# Editing a nanobody against bacterial nitrate reductase

The target, a sequence from bacterial nitrate reductase: MRALKAAARTLFDAADDDAVVVNELSCTEPGCPPIETVVALLRAGSEPRQVKVHKPVGEVTEDDLRVAIQKGHEHRHPSG

The starting nanobody, numbered sequentially along its chain: QVQLVESGGGSVQAGGSLRLSCAASGSSFIIIAVGWYRQAPGKQRELVAAIERSGDTYYADFVKGRFTISRDNAKNTVYLQMNSLKPEDTAVYYCKALILLLGSDRDIDFYWGQGTQVTVSS

Computed backbone of the complex, before any changes:
């Protein structure tokens, strides 16, 4: 948990007074994904950011975060 | 479709208390995290407090134990209890919520309210 928050702070380029939140979401209801991890940056002076990784929080790697942050920032789509 | 509505603002004398509410309403959703922010005239907006779904909390240093953030998941509401208010706490207070929309395309995004004025007189 602490290591994941530290990696997220680096990858988001967070200021010291920004808050990083990490939440594992699980849902047993029909139509819900079984487990996801949401990582978000709450900032005072800038637009907040968030990403999700379709893994339990204990399985999320720094590379997972890097990829998720890259996709959210660039809005890339596959060629059709 | 989620709306956030702040309430509980107003005018109070120094040393007084106010309780702000941030209520979320709309179609099926889960509140992941909520942050309370404030902005005084001529100053930058600043994060005051935040609470995660787990119950973990964050407080800015200037709070110094005077404010308490809490959540009532059954009501989809987050509260900011503000005690020992000072004139420098005068600002518009905003809530922003990170919300998961439940449905086929489980989107996660931030939602915000329009703010509530808090005025503390000396």
């Amino acid at each position: 948990m602490r290591a994941l928050k530290a990696a997220a702070r680096t990858l988001f380029d967070a200021a010291d007074d920004d808050a990083v939140v990490v939440n594992e979401l699980s849902c047993t209801e029909p139509g819900c994904p079984p487990i996801e991890t949401v990582v978000a940056l709450l900032r005072a002076g800038s637009e907040p950011r968030q990403v999700k990784v379709h893994k339990p929080v204990g399985e999320v790697t720094e590379d997972d975060l890097r990829v998720a942050i890259q996709k959210g920032h660039e809005h890339r789509h596959p060629s059709g | 479709q989620v709306q956030l509505v702040e309430s509980g603002g107003g005018s109070v004398q120094a040393g007084g208390s106010l309780r702000l509410s941030c209520a979320a309403s709309g179609s099926s959703f889960i509140i992941i995290a909520v942050g309370w922010y404030r902005q005084a005239p001529g100053k930058q907006r600043e994060l005051v407090a935040a609470i995660e779904r787990s119950g973990d909390t964050y407080y800015a240093d200037f709070v110094k134990g005077r404010f308490t953030i809490s959540r009532d998941n059954a009501k989809n509401t987050v509260y900011l209890q503000m005690n020992s208010l000072k004139p420098e706490d005068t600002a518009v207070y905003y809530c922003k919520a990170l919300i998961l929309l439940l449905g086929s395309d489980r989107d996660i995004d931030f939602y915000w309210g329009q703010g509530t004025q808090v005025t503390v007189s000396s």

All structures and outcomes here are computed predictions, and none has been confirmed by experiment.

## Trial 1: D109Q

D109Q removes a negative charge from CDR3. The starting parent has no reliable pose, so the aspartate's partners are unknown. The prediction is essentially unchanged, and the edit is dropped. The glutamine finds no lasting contact with the target.

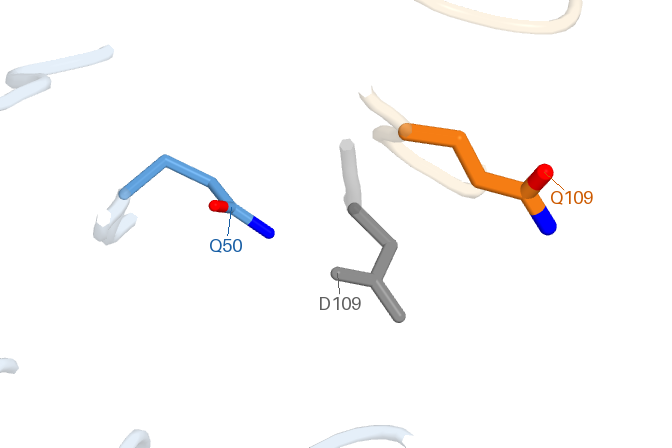
D109Q near target Q50, with the old side chain gray, the new one orange and the target blue. Here and below, any dashes link polar atoms that lie close in one sampled model; the text counts only contacts that most of the models share.

## Trial 2: E52L

E52L replaces a CDR2 glutamate, whose contacts are likewise unknown, with hydrophobic leucine. The result is a predicted loss. The binder still cannot be placed with confidence, so no contact explains it.

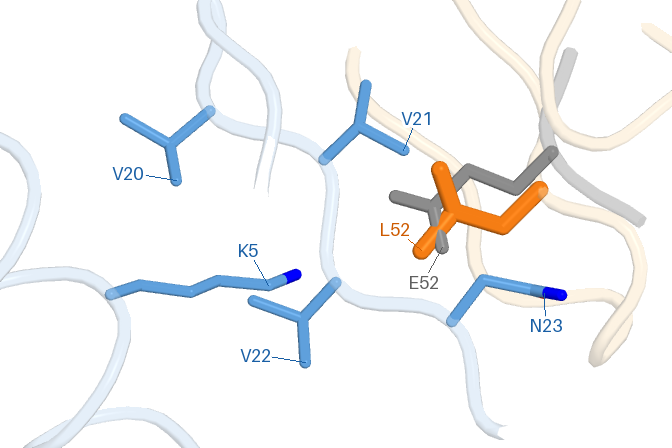
E52L with target K5, V20, V21, V22 and N23.

## Trial 3: A33Y+R53Q+L98I+G103D

A33Y+R53Q+L98I+G103D alters all three CDRs at residues with no established partners. Together the edits bring a predicted loss. The pose remains uncertain, and no single edit can be blamed.

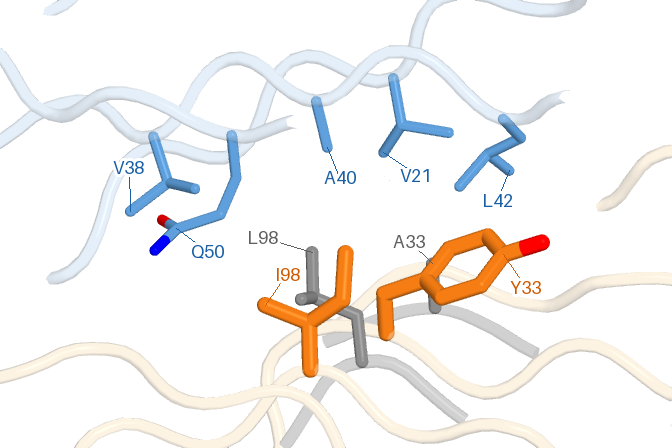
A33Y and L98I with target V21, V38, A40, L42 and Q50.

## Trial 4: E52F

E52F puts an aromatic ring in place of the unplaced CDR2 glutamate. A predicted loss follows. Neither bulky hydrophobic replacement helps, though without a settled pose the reason stays open.

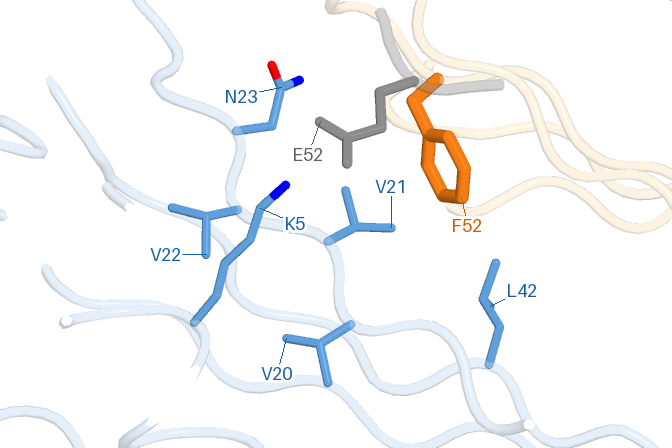
E52F with target K5, V20 to N23, and L42.

## Trial 5: A33S+L98F+R106Y+D109S

A33S+L98F+R106Y+D109S adds a hydroxyl to CDR1, while CDR3 acquires two rings and sheds two charges. The old contacts are unknown. The set gives a predicted loss, with no dependable pose to interpret.

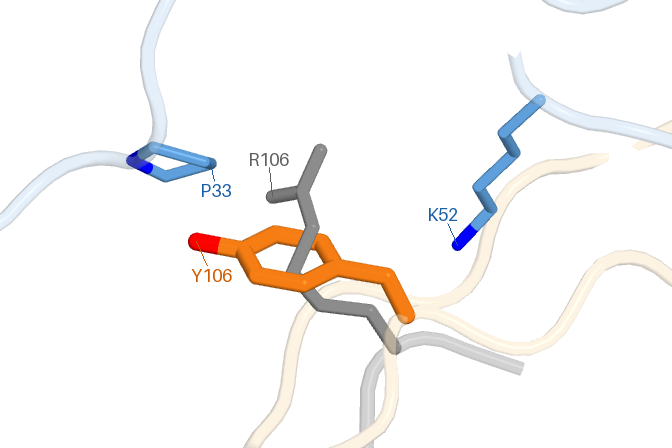
R106Y with target P33 and K52, the old binder overlaid on the new pose.

## Trial 6: Y58W

Y58W enlarges a CDR2 aromatic residue that has no defined partners. The predicted gain is large, and this design becomes the parent. The binder now adopts a confident pose, with its W58 against target D17, D18 and A19. The broad indole probably covers this loop-to-strand junction better than a single ring can.

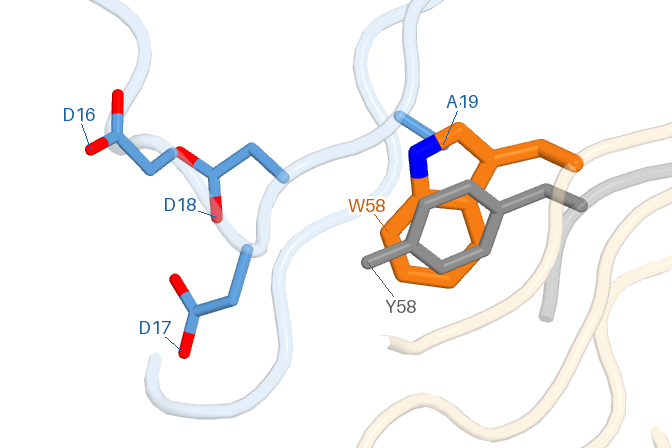
Y58W with target D16, D17, D18 and A19.

## Trial 7: G35T

G35T adds a branched side chain where a CDR1 glycine grazes target L42. It produces a predicted loss. Threonine also only grazes that leucine, while contacts shift elsewhere: binder I32 and L100 reach target V38 and L25, binder L47 trades target L42 for A44, and binder F110 leaves target Q50. The added bulk may disturb how the binder sits.

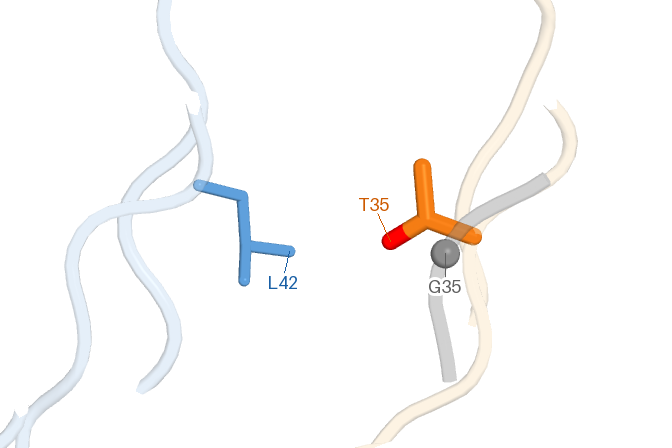
G35T beside target L42.

## Trial 8: T57P

T57P changes a CDR2 residue with no persistent target contact. A predicted gain makes this the new parent. Proline has no steady partner either, so contacts do not explain the result. Its ring may restrain the backbone next to binder W58.

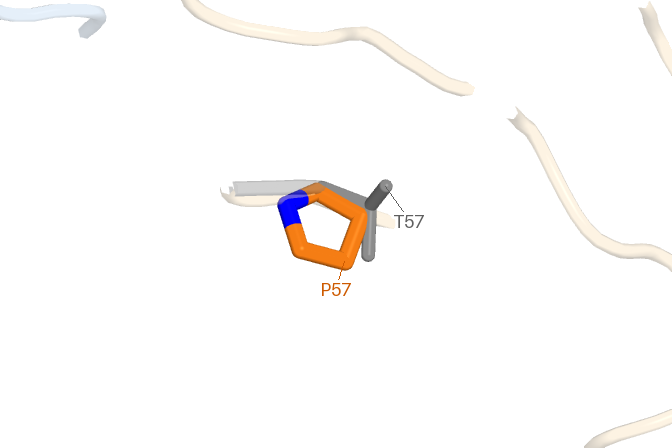
T57P, with no target residue close enough to draw.

## Trial 9: E52D

E52D shortens a glutamate that, in this parent, forms a salt bridge with target K5, lies against target V21 and V22, and hydrogen-bonds to the latter's backbone. The outcome is a large predicted loss. Aspartate keeps the bridge and target V21 but loses both interactions with target V22. Charge alone seems insufficient: the shorter acid probably cannot reach the strand's backbone.

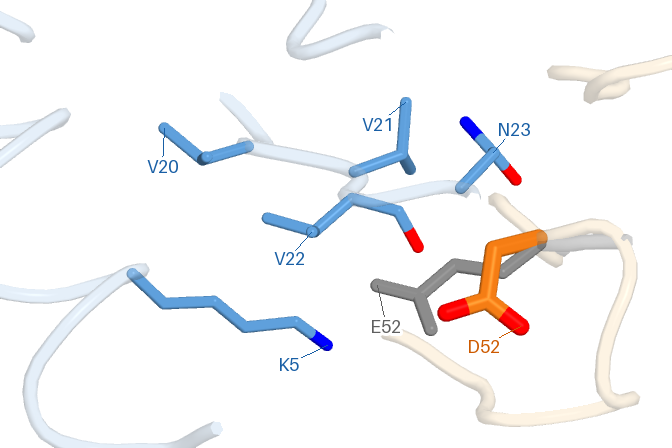
E52D with target K5 and V20 to N23.

## Trial 10: I32N

I32N makes a CDR1 side chain polar where it rests on target N23 and L25. A large predicted loss results. Asparagine retains only target N23, and binder R45 loses its hydrogen bond to the backbone of target A44. An amide is probably a poor cover for the hydrophobic target L25.

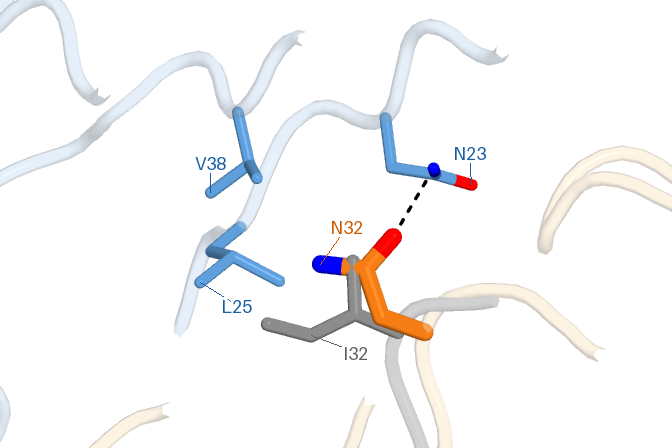
I32N with target N23, L25 and V38.

## Trial 11: W58F

W58F shrinks the ring system spanning target D17, D18 and A19. The predicted loss is large. Phenylalanine reaches only the alanine. Since tyrosine also fares much worse than tryptophan, the indole's extent appears to matter more than aromatic character alone.

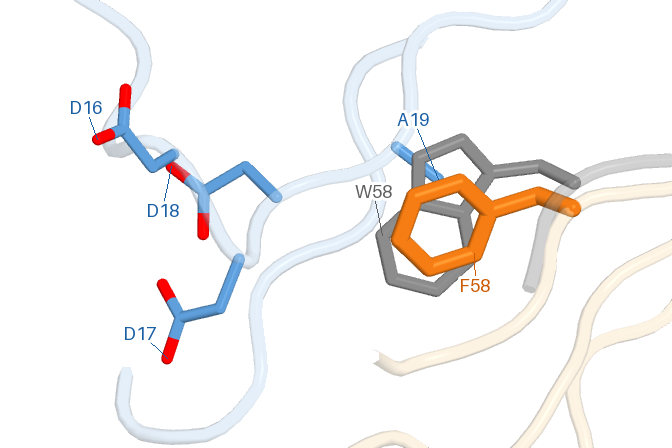
W58F with target D16 to A19.

## Trial 12: G103A

G103A adds a methyl group to a CDR3 glycine that brushes target G31. The prediction holds level, and the parent stays. Alanine makes no stable contact, suggesting that this position contributes little directly.

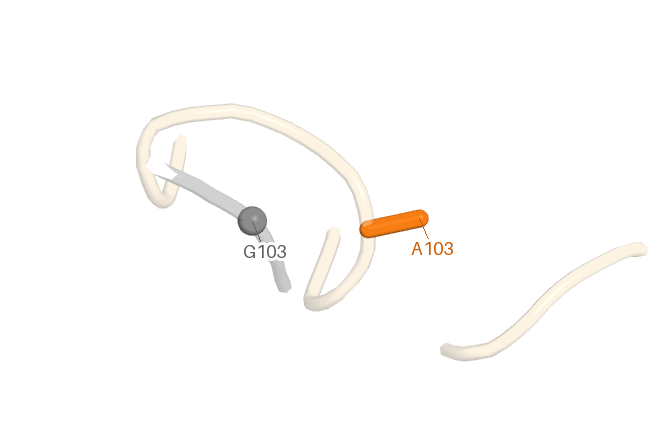
G103A, with no target residue within drawing range.

## Trial 13: E52A+R53Q+L100P+F110W

E52A+R53Q+L100P+F110W spans CDR2 and CDR3. In the parent, the glutamate engages target K5, V21 and V22, the arginine target N23, the leucine target P33, and the phenylalanine target L42, P48 and Q50. There is little net predicted change, and the set is not kept.

Binder A52 retains only target V21, Q53 preserves the contacts with target N23, and the proline loses target P33. The tryptophan adds target A40 and hydrogen-bonds to target Q50, while binder Y37 and I108 also gain packing. Gains may offset losses, but the glutamate is evidently dispensable in this combination.

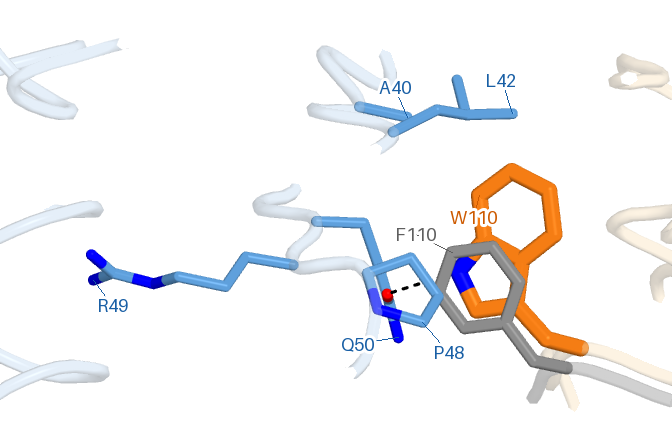
F110W with target A40, L42, P48, R49 and Q50.

## Trial 14: I108F

I108F enlarges a CDR3 residue that skims target L25, V38, Q50 and K52. It registers a predicted loss. The ring settles against target L25, V38 and K52, but binder F110 loses target Q50. Filling this space may come at a neighbour's expense.

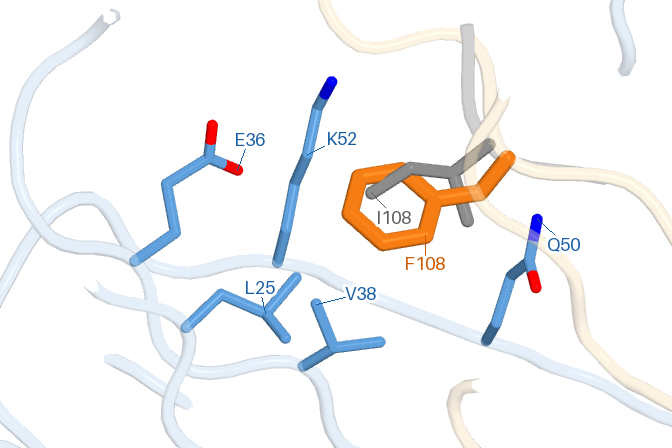
I108F with target L25, E36, V38, Q50 and K52.

## Trial 15: R53Y+G103T+S104P+F110W

R53Y+G103T+S104P+F110W alters CDR2 and CDR3. The old arginine lies against target N23 and hydrogen-bonds to it through its own backbone. The glycine grazes target G31, the serine has no steady partner, and the phenylalanine covers target L42, P48 and Q50. The combination yields a predicted gain and becomes the parent.

Binder Y53 keeps the arginine's contacts and adds target L25. Binder W110 again reaches target A40 and hydrogen-bonds to target Q50, while binder T103 and P104 make no lasting contact. Elsewhere, binder K96 forms a salt bridge with target E47, although some packing on target V21 and V22 is lost. The new aromatic surfaces plausibly help, but no edit is isolated.

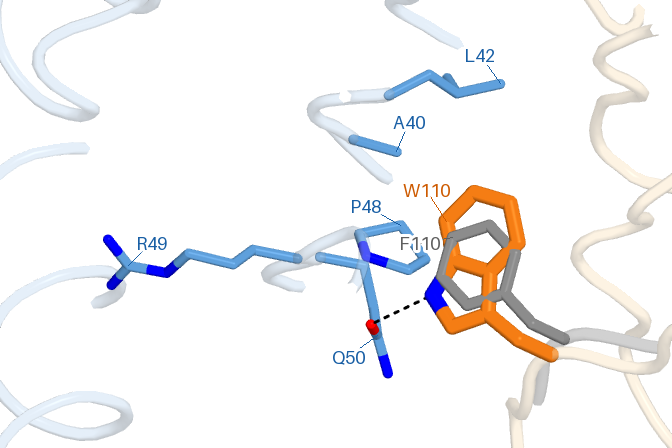
F110W among target A40, L42 and P48 to Q50.

## Trial 16: I32L+A33V+G35S+K96H

I32L+A33V+G35S+K96H changes CDR1 and the base of CDR3. The isoleucine rests on target N23, L25 and V38, the alanine brushes target V21 and N23, and the glycine grazes target L42. The lysine pairs with target E47 and touches target P48. The set leads to a predicted loss.

Valine now packs against target V21 and serine adds little, but leucine loses target N23 and histidine loses the salt bridge. Binder W58 also slips from target D17. A shorter, mostly neutral histidine is probably a poor partner for the acid, though the cause cannot be assigned to one edit.

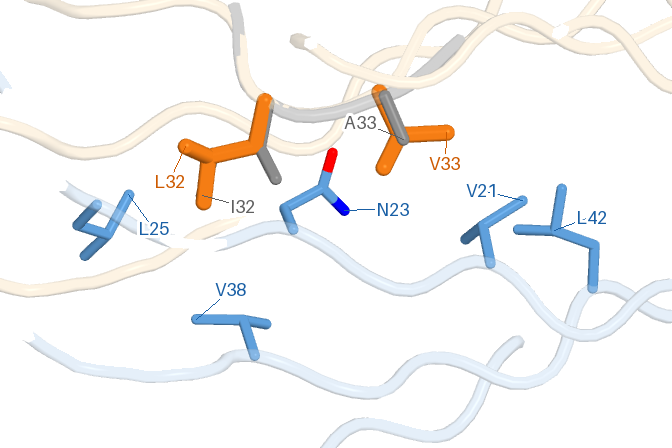
I32L and A33V with target V21, N23, L25, V38 and L42.

## Trial 17: D107E

D107E lengthens a CDR3 acid that has no regular target partner. The predicted effect is neutral, and the parent is retained. Glutamate finds no partner either. Binder R106 loses its salt bridge to target E36, which suggests that this pairing counts for little.

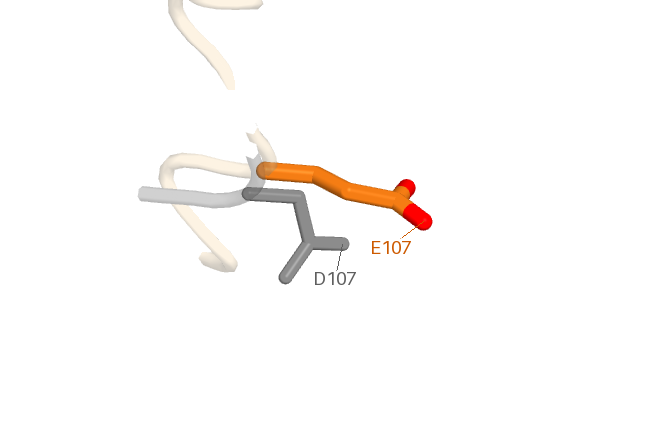
D107E, with no target residue near enough to show.

## Trial 18: Y53D

Y53D puts an acid in place of the ring lying on target N23 and L25. The prediction scarcely moves, so tyrosine stays. Aspartate keeps the packing and backbone hydrogen bond with target N23, and exchanges target L25 for a hydrogen bond to the backbone of target E24. The polar contact may compensate for the lost packing.

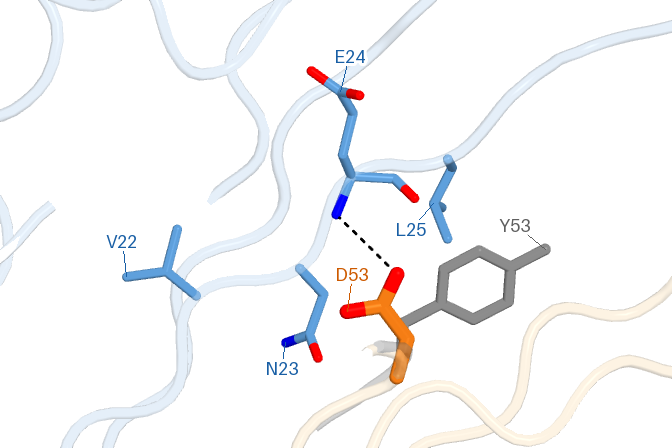
Y53D with target V22, N23, E24 and L25.

## The resulting design

The best design comes from trial 15 and carries R53Y+T57P+Y58W+G103T+S104P+F110W. It shows a large predicted gain over the start and a confidently modelled interface.

Its sequence: QVQLVESGGGSVQAGGSLRLSCAASGSSFIIIAVGWYRQAPGKQRELVAAIEYSGDPWYADFVKGRFTISRDNAKNTVYLQMNSLKPEDTAVYYCKALILLLTPDRDIDWYWGQGTQVTVSS

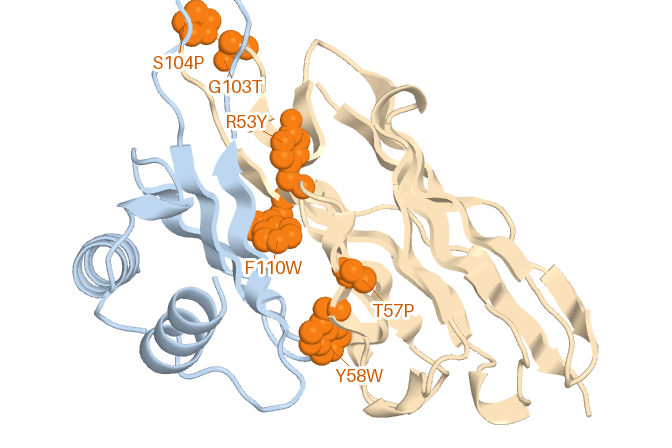
The final complex, with the target pale blue, the binder pale orange and side chains differing from the start as orange spheres.

## What this target wants from a binder

The predictions most clearly favor tryptophan at binder position 58, over target D17 and A19, and hydrophobic isoleucine at binder position 32, against target N23, L25 and V38. At binder position 52 they favor glutamate over aspartate, apparently because it reaches both target K5 and the backbone of target V22. Binder P57 helps without a steady contact.

With less certainty, since the evidence comes from combined edits, they favor binder W110 across target A40, L42, P48 and Q50, and a positive binder K96 opposite target E47. Binder position 53 bonds through its backbone and accepts either a ring or an acid, while binder positions 103 and 107 tolerate modest changes.

The predictions argue against shrinking binder W58, making I32 polar, shortening E52 to aspartate, or adding bulk at binder G35 and I108. They reward side chains whose reach suits the target surface, and extra packing alone does not ensure a gain.